Substitutions in a minibinder against the prefoldin alpha subunit

The target was the prefoldin alpha subunit from Cryptococcaceae: MANISNTSTFLPVDQAQKDQRQQMFSAHLQNQLLPELEGIRQALGKVEFDISEYEDLQNKLDQLAKLDKNESIESLIELGAGVWVESRIFDTQNITLDLGFDIHMDMTLGEAKEYVEKKMTVLKKKRDNLSQKEEFLVWEVGQFHGALSQEQDKPILQV

The starting minibinder was: SAEADFGGLDLTGDTEEELEALIERFEALYDFYSANPSPDSQQVARDIREAIAKFRRALREKRAQ

Computed backbone of the complex, before any changes:
């Protein structure tokens, strides 16, 4: 009966197998999972910012829609250095949206509200998809990191 | 629970080779967690097995078309 074979149970073979698995887990975590997680978090940040901007616009459109056609609104216009002037806006029923790339579109409040609602629906769906991918990646990172910590008594990585 | 929700994952963008590599890595992770008898480690192993099953279904679908 062979006491020392490659299947024999003691130290050099077991350590080599641990080192190989540790290297694979560490490489996958560092070279693929963490960069992908950072990329998804940056994309989420962009989408959440866009949603917030459209939510602000939606609130302003709702306020304009409460006005009579002949009502006006007052606003303060900043001139710089802490100086403000009072202004008055008389046409509250038509707006111009800046669509980017020097493209502007004039529309009624109703058309603008519909446009904003459609854009927000698309953005929220994109956010939800990215959030599901982030949740899976966070779980995946946790399991690979947990396995590395148990084998090596290393500190848990920041995620 | 604290486990990942696999129902929402979209694997249609992955190539056959990417799915094969993903399965191989998760099988190694399963071997690690399934060897530890603790209830927490066994729950992680079960979650990994469910993920592998989903990856294998996606791989079969990719190979069919």
């Amino acid at each position: 009966m062979a006491n020392i074979s490659n299947t024999s149970t003691f130290l050099p073979v077991d350590q080599a197998q641990k080192d190989q698995r540790q290297q694979m887990f560490s490489a996958h975590l560092q070279n693929q999972l963490l960069p992908e997680l950072e990329g998804i978090r940056q994309a989420l940040g962009k989408v959440e910012f866009d949603i917030s901007e459209y939510e602000d616009l939606q609130n302003k459109l709702d306020q304009l829609a409460k006005l009579d056609k002949n009502e006006s609104i007052e606003s303060l216009i900043e001139l710089g250095a802490g100086v403000w002037v009072e202004s008055r806006i008389f046409d509250t029923q038509n707006i111009t949206l800046d669509l980017g790339f020097d493209i502007h579109m004039d529309m009624t409040l109703g058309e603008a509200k519909e446009y904003v609602e459609k854009k927000m629906t698309v953005l929220k769906k994109k956010r939800d998809n990215l959030s599901q991918k982030e949740e899976f990646l966070v779980w995946e990172v946790g399991q690979f990191h947990g396995a590395l910590s148990q084998e090596q008594d290393k500190p848990i990585l920041q995620v | 629970s604290a486990e990942a929700d696999f129902g929402g994952l979209d694997l249609t963008g992955d190539t056959e080779e990417e799915l094969e590599a993903l399965i191989e890595r998760f099988e190694a992770l399963y071997d690690f967690y399934s060897a530890n008898p603790s209830p927490d480690s066994q729950q992680v192993a079960r979650d990994i097995r469910e993920a592998i099953a989903k990856f294998r279904r996606a791989l079969r679908e990719k190979r069919a078309q």

Every structure and binding outcome here was predicted computationally, not measured.

Predicted binding after Arg25→Asn was about unchanged, so the starting design remained the running best. In the binder's first helix, arginine had packed against and hydrogen-bonded to target His28. Asparagine lost the bond but touched target Met24, His28 and Phe144, which may have compensated.

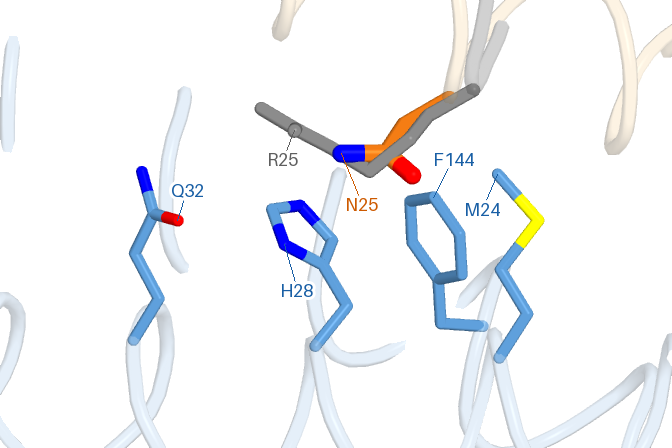
Arg25→Asn, with the old side chain gray, the new one orange, and target Met24, His28, Gln32 and Phe144 blue. Only one of the repeated predictions is pictured each time, with dashes for its possible hydrogen bonds; some don't hold up in repeat predictions, and the text doesn't count them.

As a result of Arg25→Gln, predicted affinity fell sharply. The mutant could not be placed reliably on the target. Glutamine is only one methylene longer than the tolerated asparagine, and the contacts did not explain the difference.

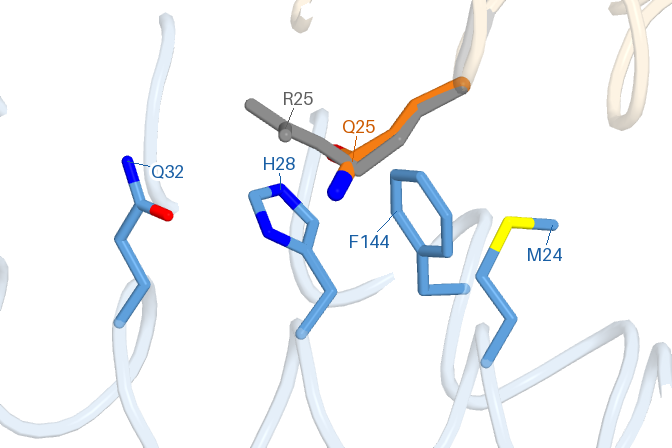
Arg25→Gln overlaid on the earlier pose, near target Met24 and His28.

Judged against the running best, the Phe32→Tyr mutant's modelled hold was looser. The first-helix phenylalanine had rested against target Arg21, Ala147, Gln150 and Glu151, whereas tyrosine kept only Arg21 and Ala147. The added hydroxyl may have shifted the ring out of its seat.

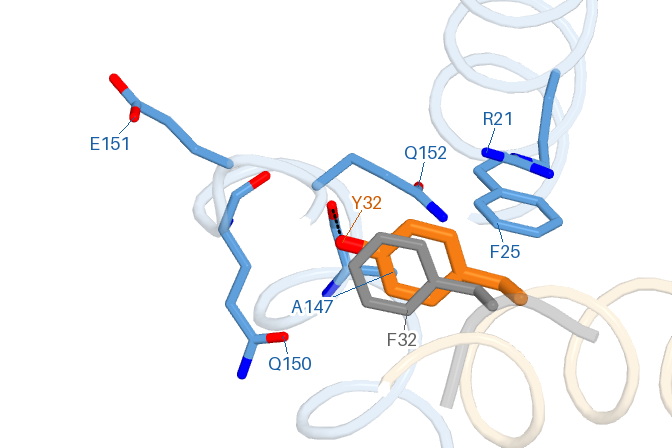
Phe32→Tyr among target Arg21, Ala147, Gln150 and Glu151.

After Arg25→His, the binder was predicted to hold on far more loosely than the running best. No dependable complex emerged, so there was no sign that an imidazole ring could replace arginine against target His28.

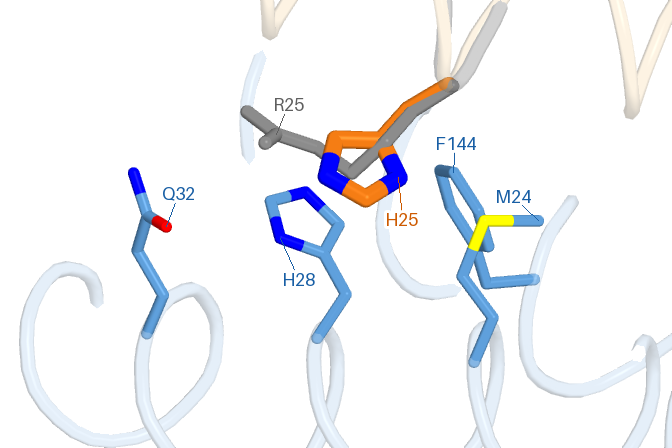
Arg25→His overlaid on the earlier pose, near target His28 and Gln32.

The computed effect of Arg25→Glu on binding was strongly negative, and the binding mode became uncertain. Besides removing arginine's interaction with target His28, the charge reversal would have put a carboxylate near target Glu140. Repulsion may have contributed, although neutral glutamine had also fared badly.

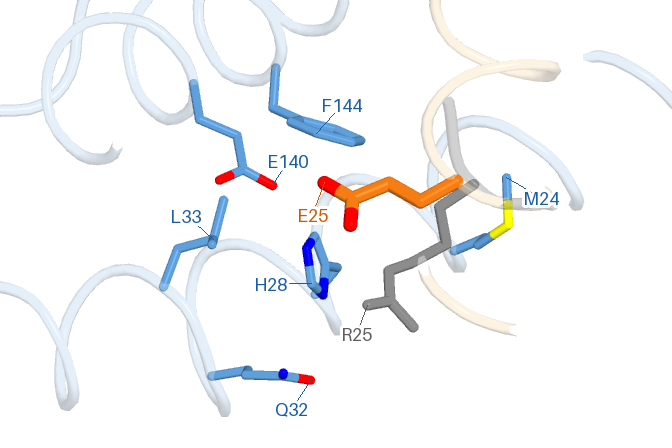
Arg25→Glu overlaid on the earlier pose, near target His28 and Glu140.

Predicted binding improved after Ala51→Leu, and this mutant became the running best. Alanine, in the binder's second helix, had made no consistent target contact. Leucine reached target Phe136 and Trp139, probably burying more of their aromatic surface, even though binder Phe26 and Phe55 lost touch with that phenylalanine.

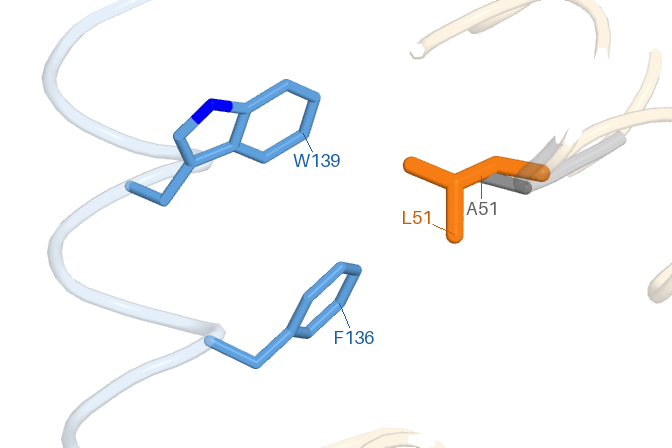
Ala51→Leu beside target Phe136 and Trp139.

With Val44→Tyr, expected affinity dropped steeply, and no convincing bound arrangement was found. The compact second-helix valine had touched target Gln143 in the starting design, and a phenol ring was perhaps too bulky for that space.

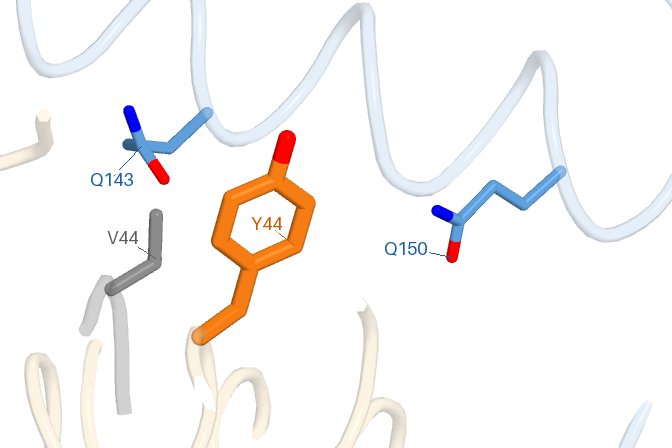
Val44→Tyr beside target Gln143 and Gln150.

Compared with the running best, the Arg25→Tyr mutant had a much weaker predicted hold and no reliable placement. Like histidine, tyrosine put a rigid ring where a flexible chain had met target His28, which may have been hard to accommodate.

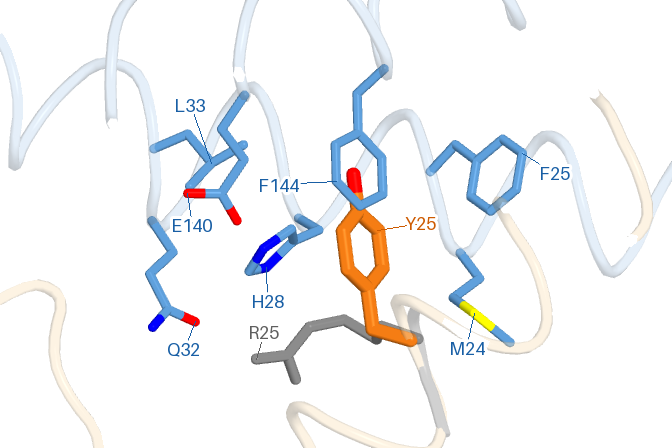
Arg25→Tyr overlaid on the earlier pose, near target His28, Glu140 and Phe144.

After Leu22→Thr, the binder was modelled as holding on more tightly, and the substitution was carried forward with Leu51. Neither side chain at this first-helix position touched the target consistently, so the contacts did not explain the gain. An effect on the binder's own packing was one possibility.

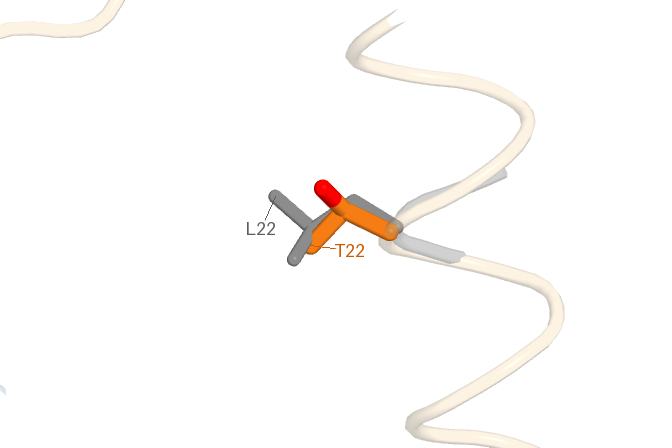
Leu22→Thr, with no target residue close enough to draw.

The predicted effect of Ala2→Met was neutral, and it was not kept. Methionine reached from the binder's N-terminal loop to target Trp139, where alanine had made no lasting contact. Ordering a flexible chain end may have cost about as much as the contact returned.

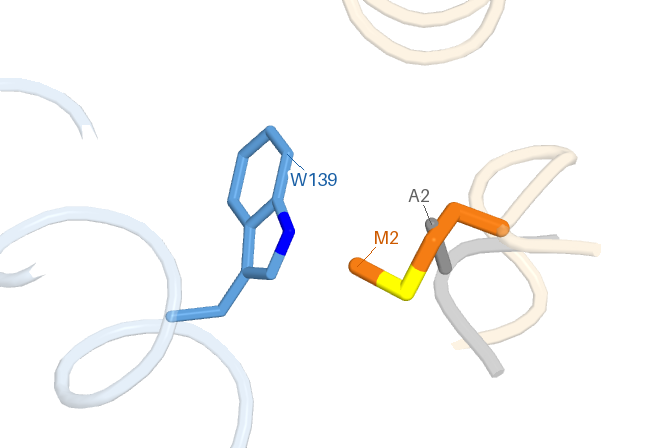
Ala2→Met beside target Trp139.

Computed binding after Phe6→Tyr was essentially unchanged, so phenylalanine stayed. In the same loop, it had lain against target Phe136 and Trp139, while tyrosine kept only Phe136. Either aromatic ring apparently served here.

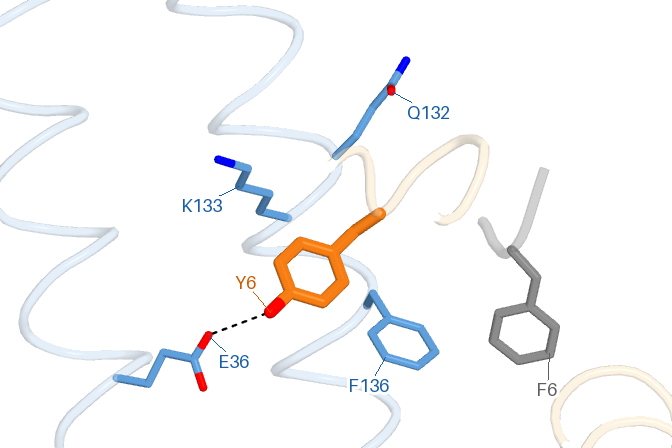
Phe6→Tyr near target Lys133 and Phe136, with the old binder overlaid on the new pose.

Following Phe32→Leu, predicted affinity held, leaving the running best in place. Leucine retained target Ala147 and Glu151 but not Arg21 or Gln150, and binder Tyr33 stopped packing against target Ala147. Since tyrosine had done worse at binder position 32, nonpolar character may have mattered more than aromaticity.

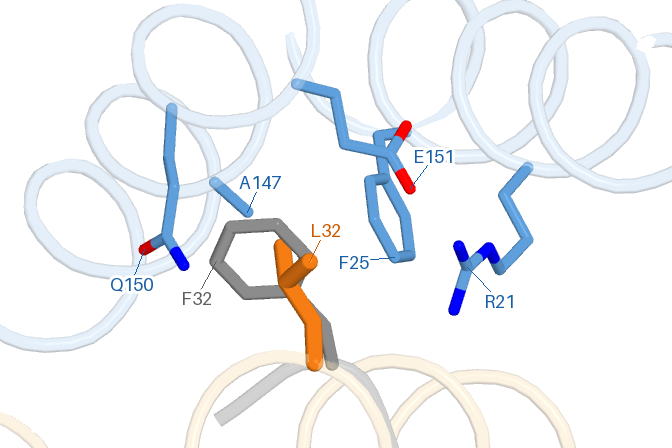
Phe32→Leu among target Arg21, Ala147, Gln150 and Glu151.

Against the running best, the Asp5→His mutant's modelled hold was neither firmer nor looser, and it was set aside. The loop aspartate had sat near the like-charged target Glu135. Histidine only grazed that residue, and binder Phe26 regained contact with target Phe136. Any repulsion relieved was probably mild.

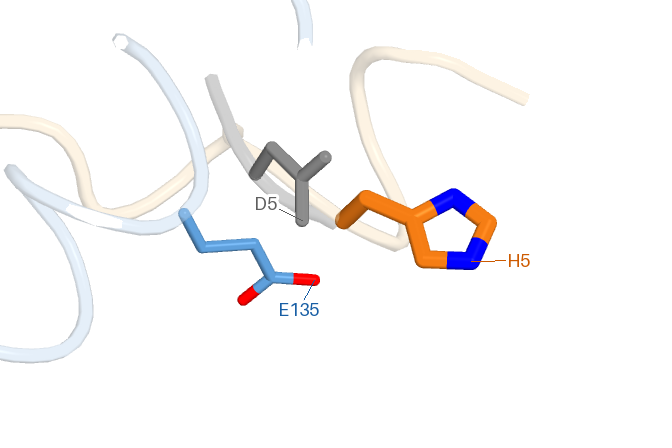
Asp5→His beside target Glu135.

After Leu29→Phe, the binder was expected to grip far more loosely, and its position on the target was uncertain. This first-helix leucine had nestled among target Phe25, Gln143 and Phe144. Phenylalanine is also hydrophobic, so its size or flat shape was the likelier problem.

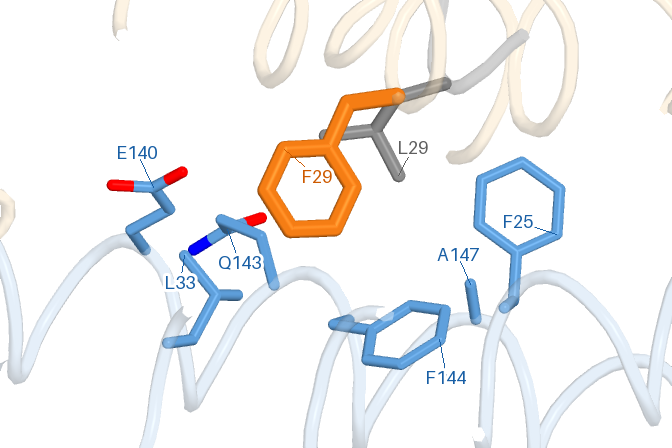
Leu29→Phe among target Phe25, Gln143 and Phe144.

The effect of Leu29→Asn on predicted binding was severely negative, with no trustworthy complex. Asparagine branches much like leucine, but burying its amide against target Phe25 and Phe144 would presumably sacrifice hydrogen bonds to water. The site appeared to need both a good fit and a nonpolar surface.

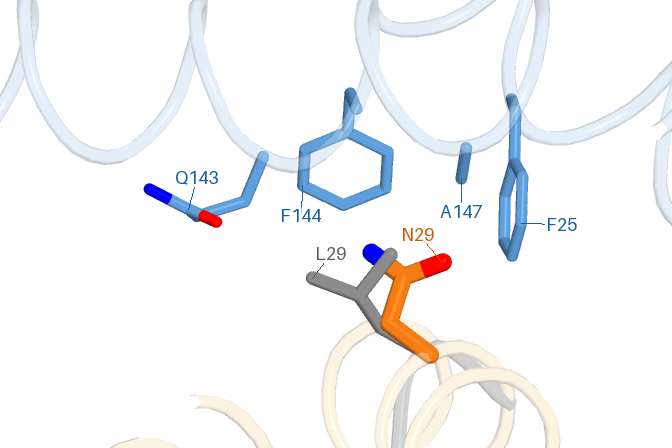
Leu29→Asn overlaid on the earlier pose, near target Phe25, Gln143 and Phe144.

Modelled binding was reduced after Ala28→Ile. The first-helix alanine had touched target Met24 and Phe25, and isoleucine added His28. However, binder Leu29 lost target Phe25, while binder Arg25 left target Met24 and switched its hydrogen bond from target His28 to Gln32. The branched side chain seemed to displace its neighbours, outweighing new contacts in the binder's loop.

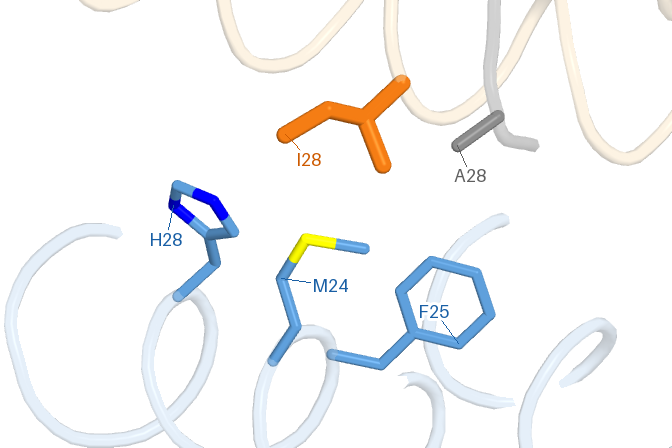
Ala28→Ile beside target Met24, Phe25 and His28.

As a result of Phe26→Leu, predicted affinity increased, and the substitution joined the running best. The first-helix phenylalanine had been touching only target Glu140, whereas leucine met target Phe136 and Trp139, plausibly better partners for a hydrocarbon. Binder Phe6 also gained target Glu135, and binder Leu9 gained target Gln132 and Lys133. The improvement came despite binder Arg25 losing target Met24 and the His28 hydrogen bond, and binder Tyr33 losing its packing against target Gln143.

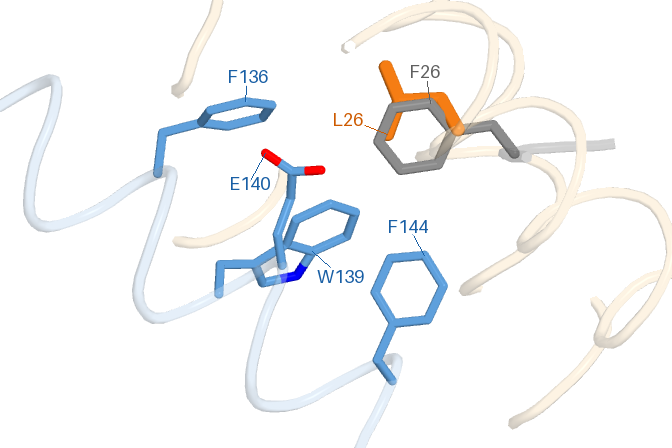
Phe26→Leu among target Phe136, Trp139, Glu140 and Phe144.

Judged against the running best, the Asp14→Ala mutant's predicted hold was far looser, with no well-defined binding mode. The loop aspartate had formed a salt bridge with target Lys133, which alanine cannot make. Losing that anchor was a likely cause, though the loop's shape may also have suffered.

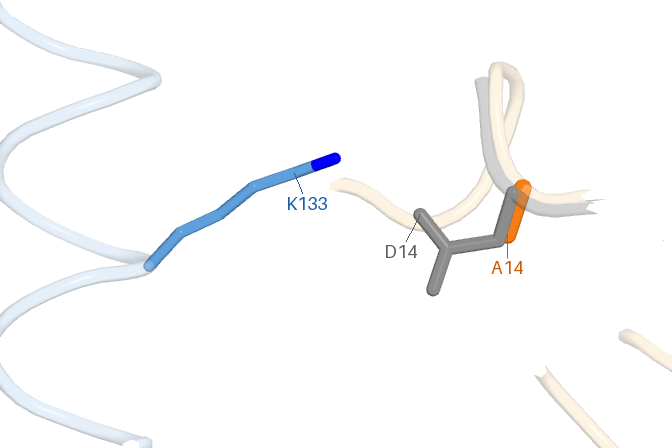
Asp14→Ala overlaid on the earlier pose, beside target Lys133.

The best design overall carried Leu22→Thr/Phe26→Leu/Ala51→Leu and was predicted to bind far better than the start: SAEADFGGLDLTGDTEEELEATIERLEALYDFYSANPSPDSQQVARDIRELIAKFRRALREKRAQ

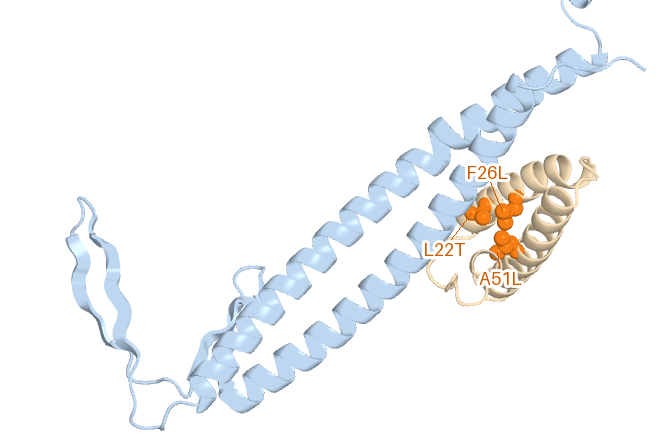
The final complex, with the target pale blue, the binder pale orange and the substituted side chains as orange spheres.

The predictions favored hydrophobic cover over target Phe136 and Trp139. Binder Leu26 and Leu51 each touched both rings, supported by Phe6, Leu9, Ile48 and Phe55. Threonine was preferred to leucine at binder position 22, and it reached target Phe136 in the final complex. Further along the first helix, the models favored a small alanine at 28 against target Phe25, leucine at 29 against target Gln143 and Phe144, and phenylalanine or leucine at 32 against target Ala147.

Among the polar contacts, the predictions favored keeping binder Asp14 opposite target Lys133. Binder Arg25 ended up hydrogen-bonded to target Gln32 and salt-bridged to target Glu140, and asparagine was its only tolerated replacement among those tried. Binder Tyr33, never varied, hydrogen-bonded to the backbone of target Gln143.

The binder substitutions to avoid, according to the predictions, were bulkier side chains at 28, 29 and 44, a polar amide at 29, tyrosine at 32, alanine at 14, and glutamine, histidine, glutamate or tyrosine at 25.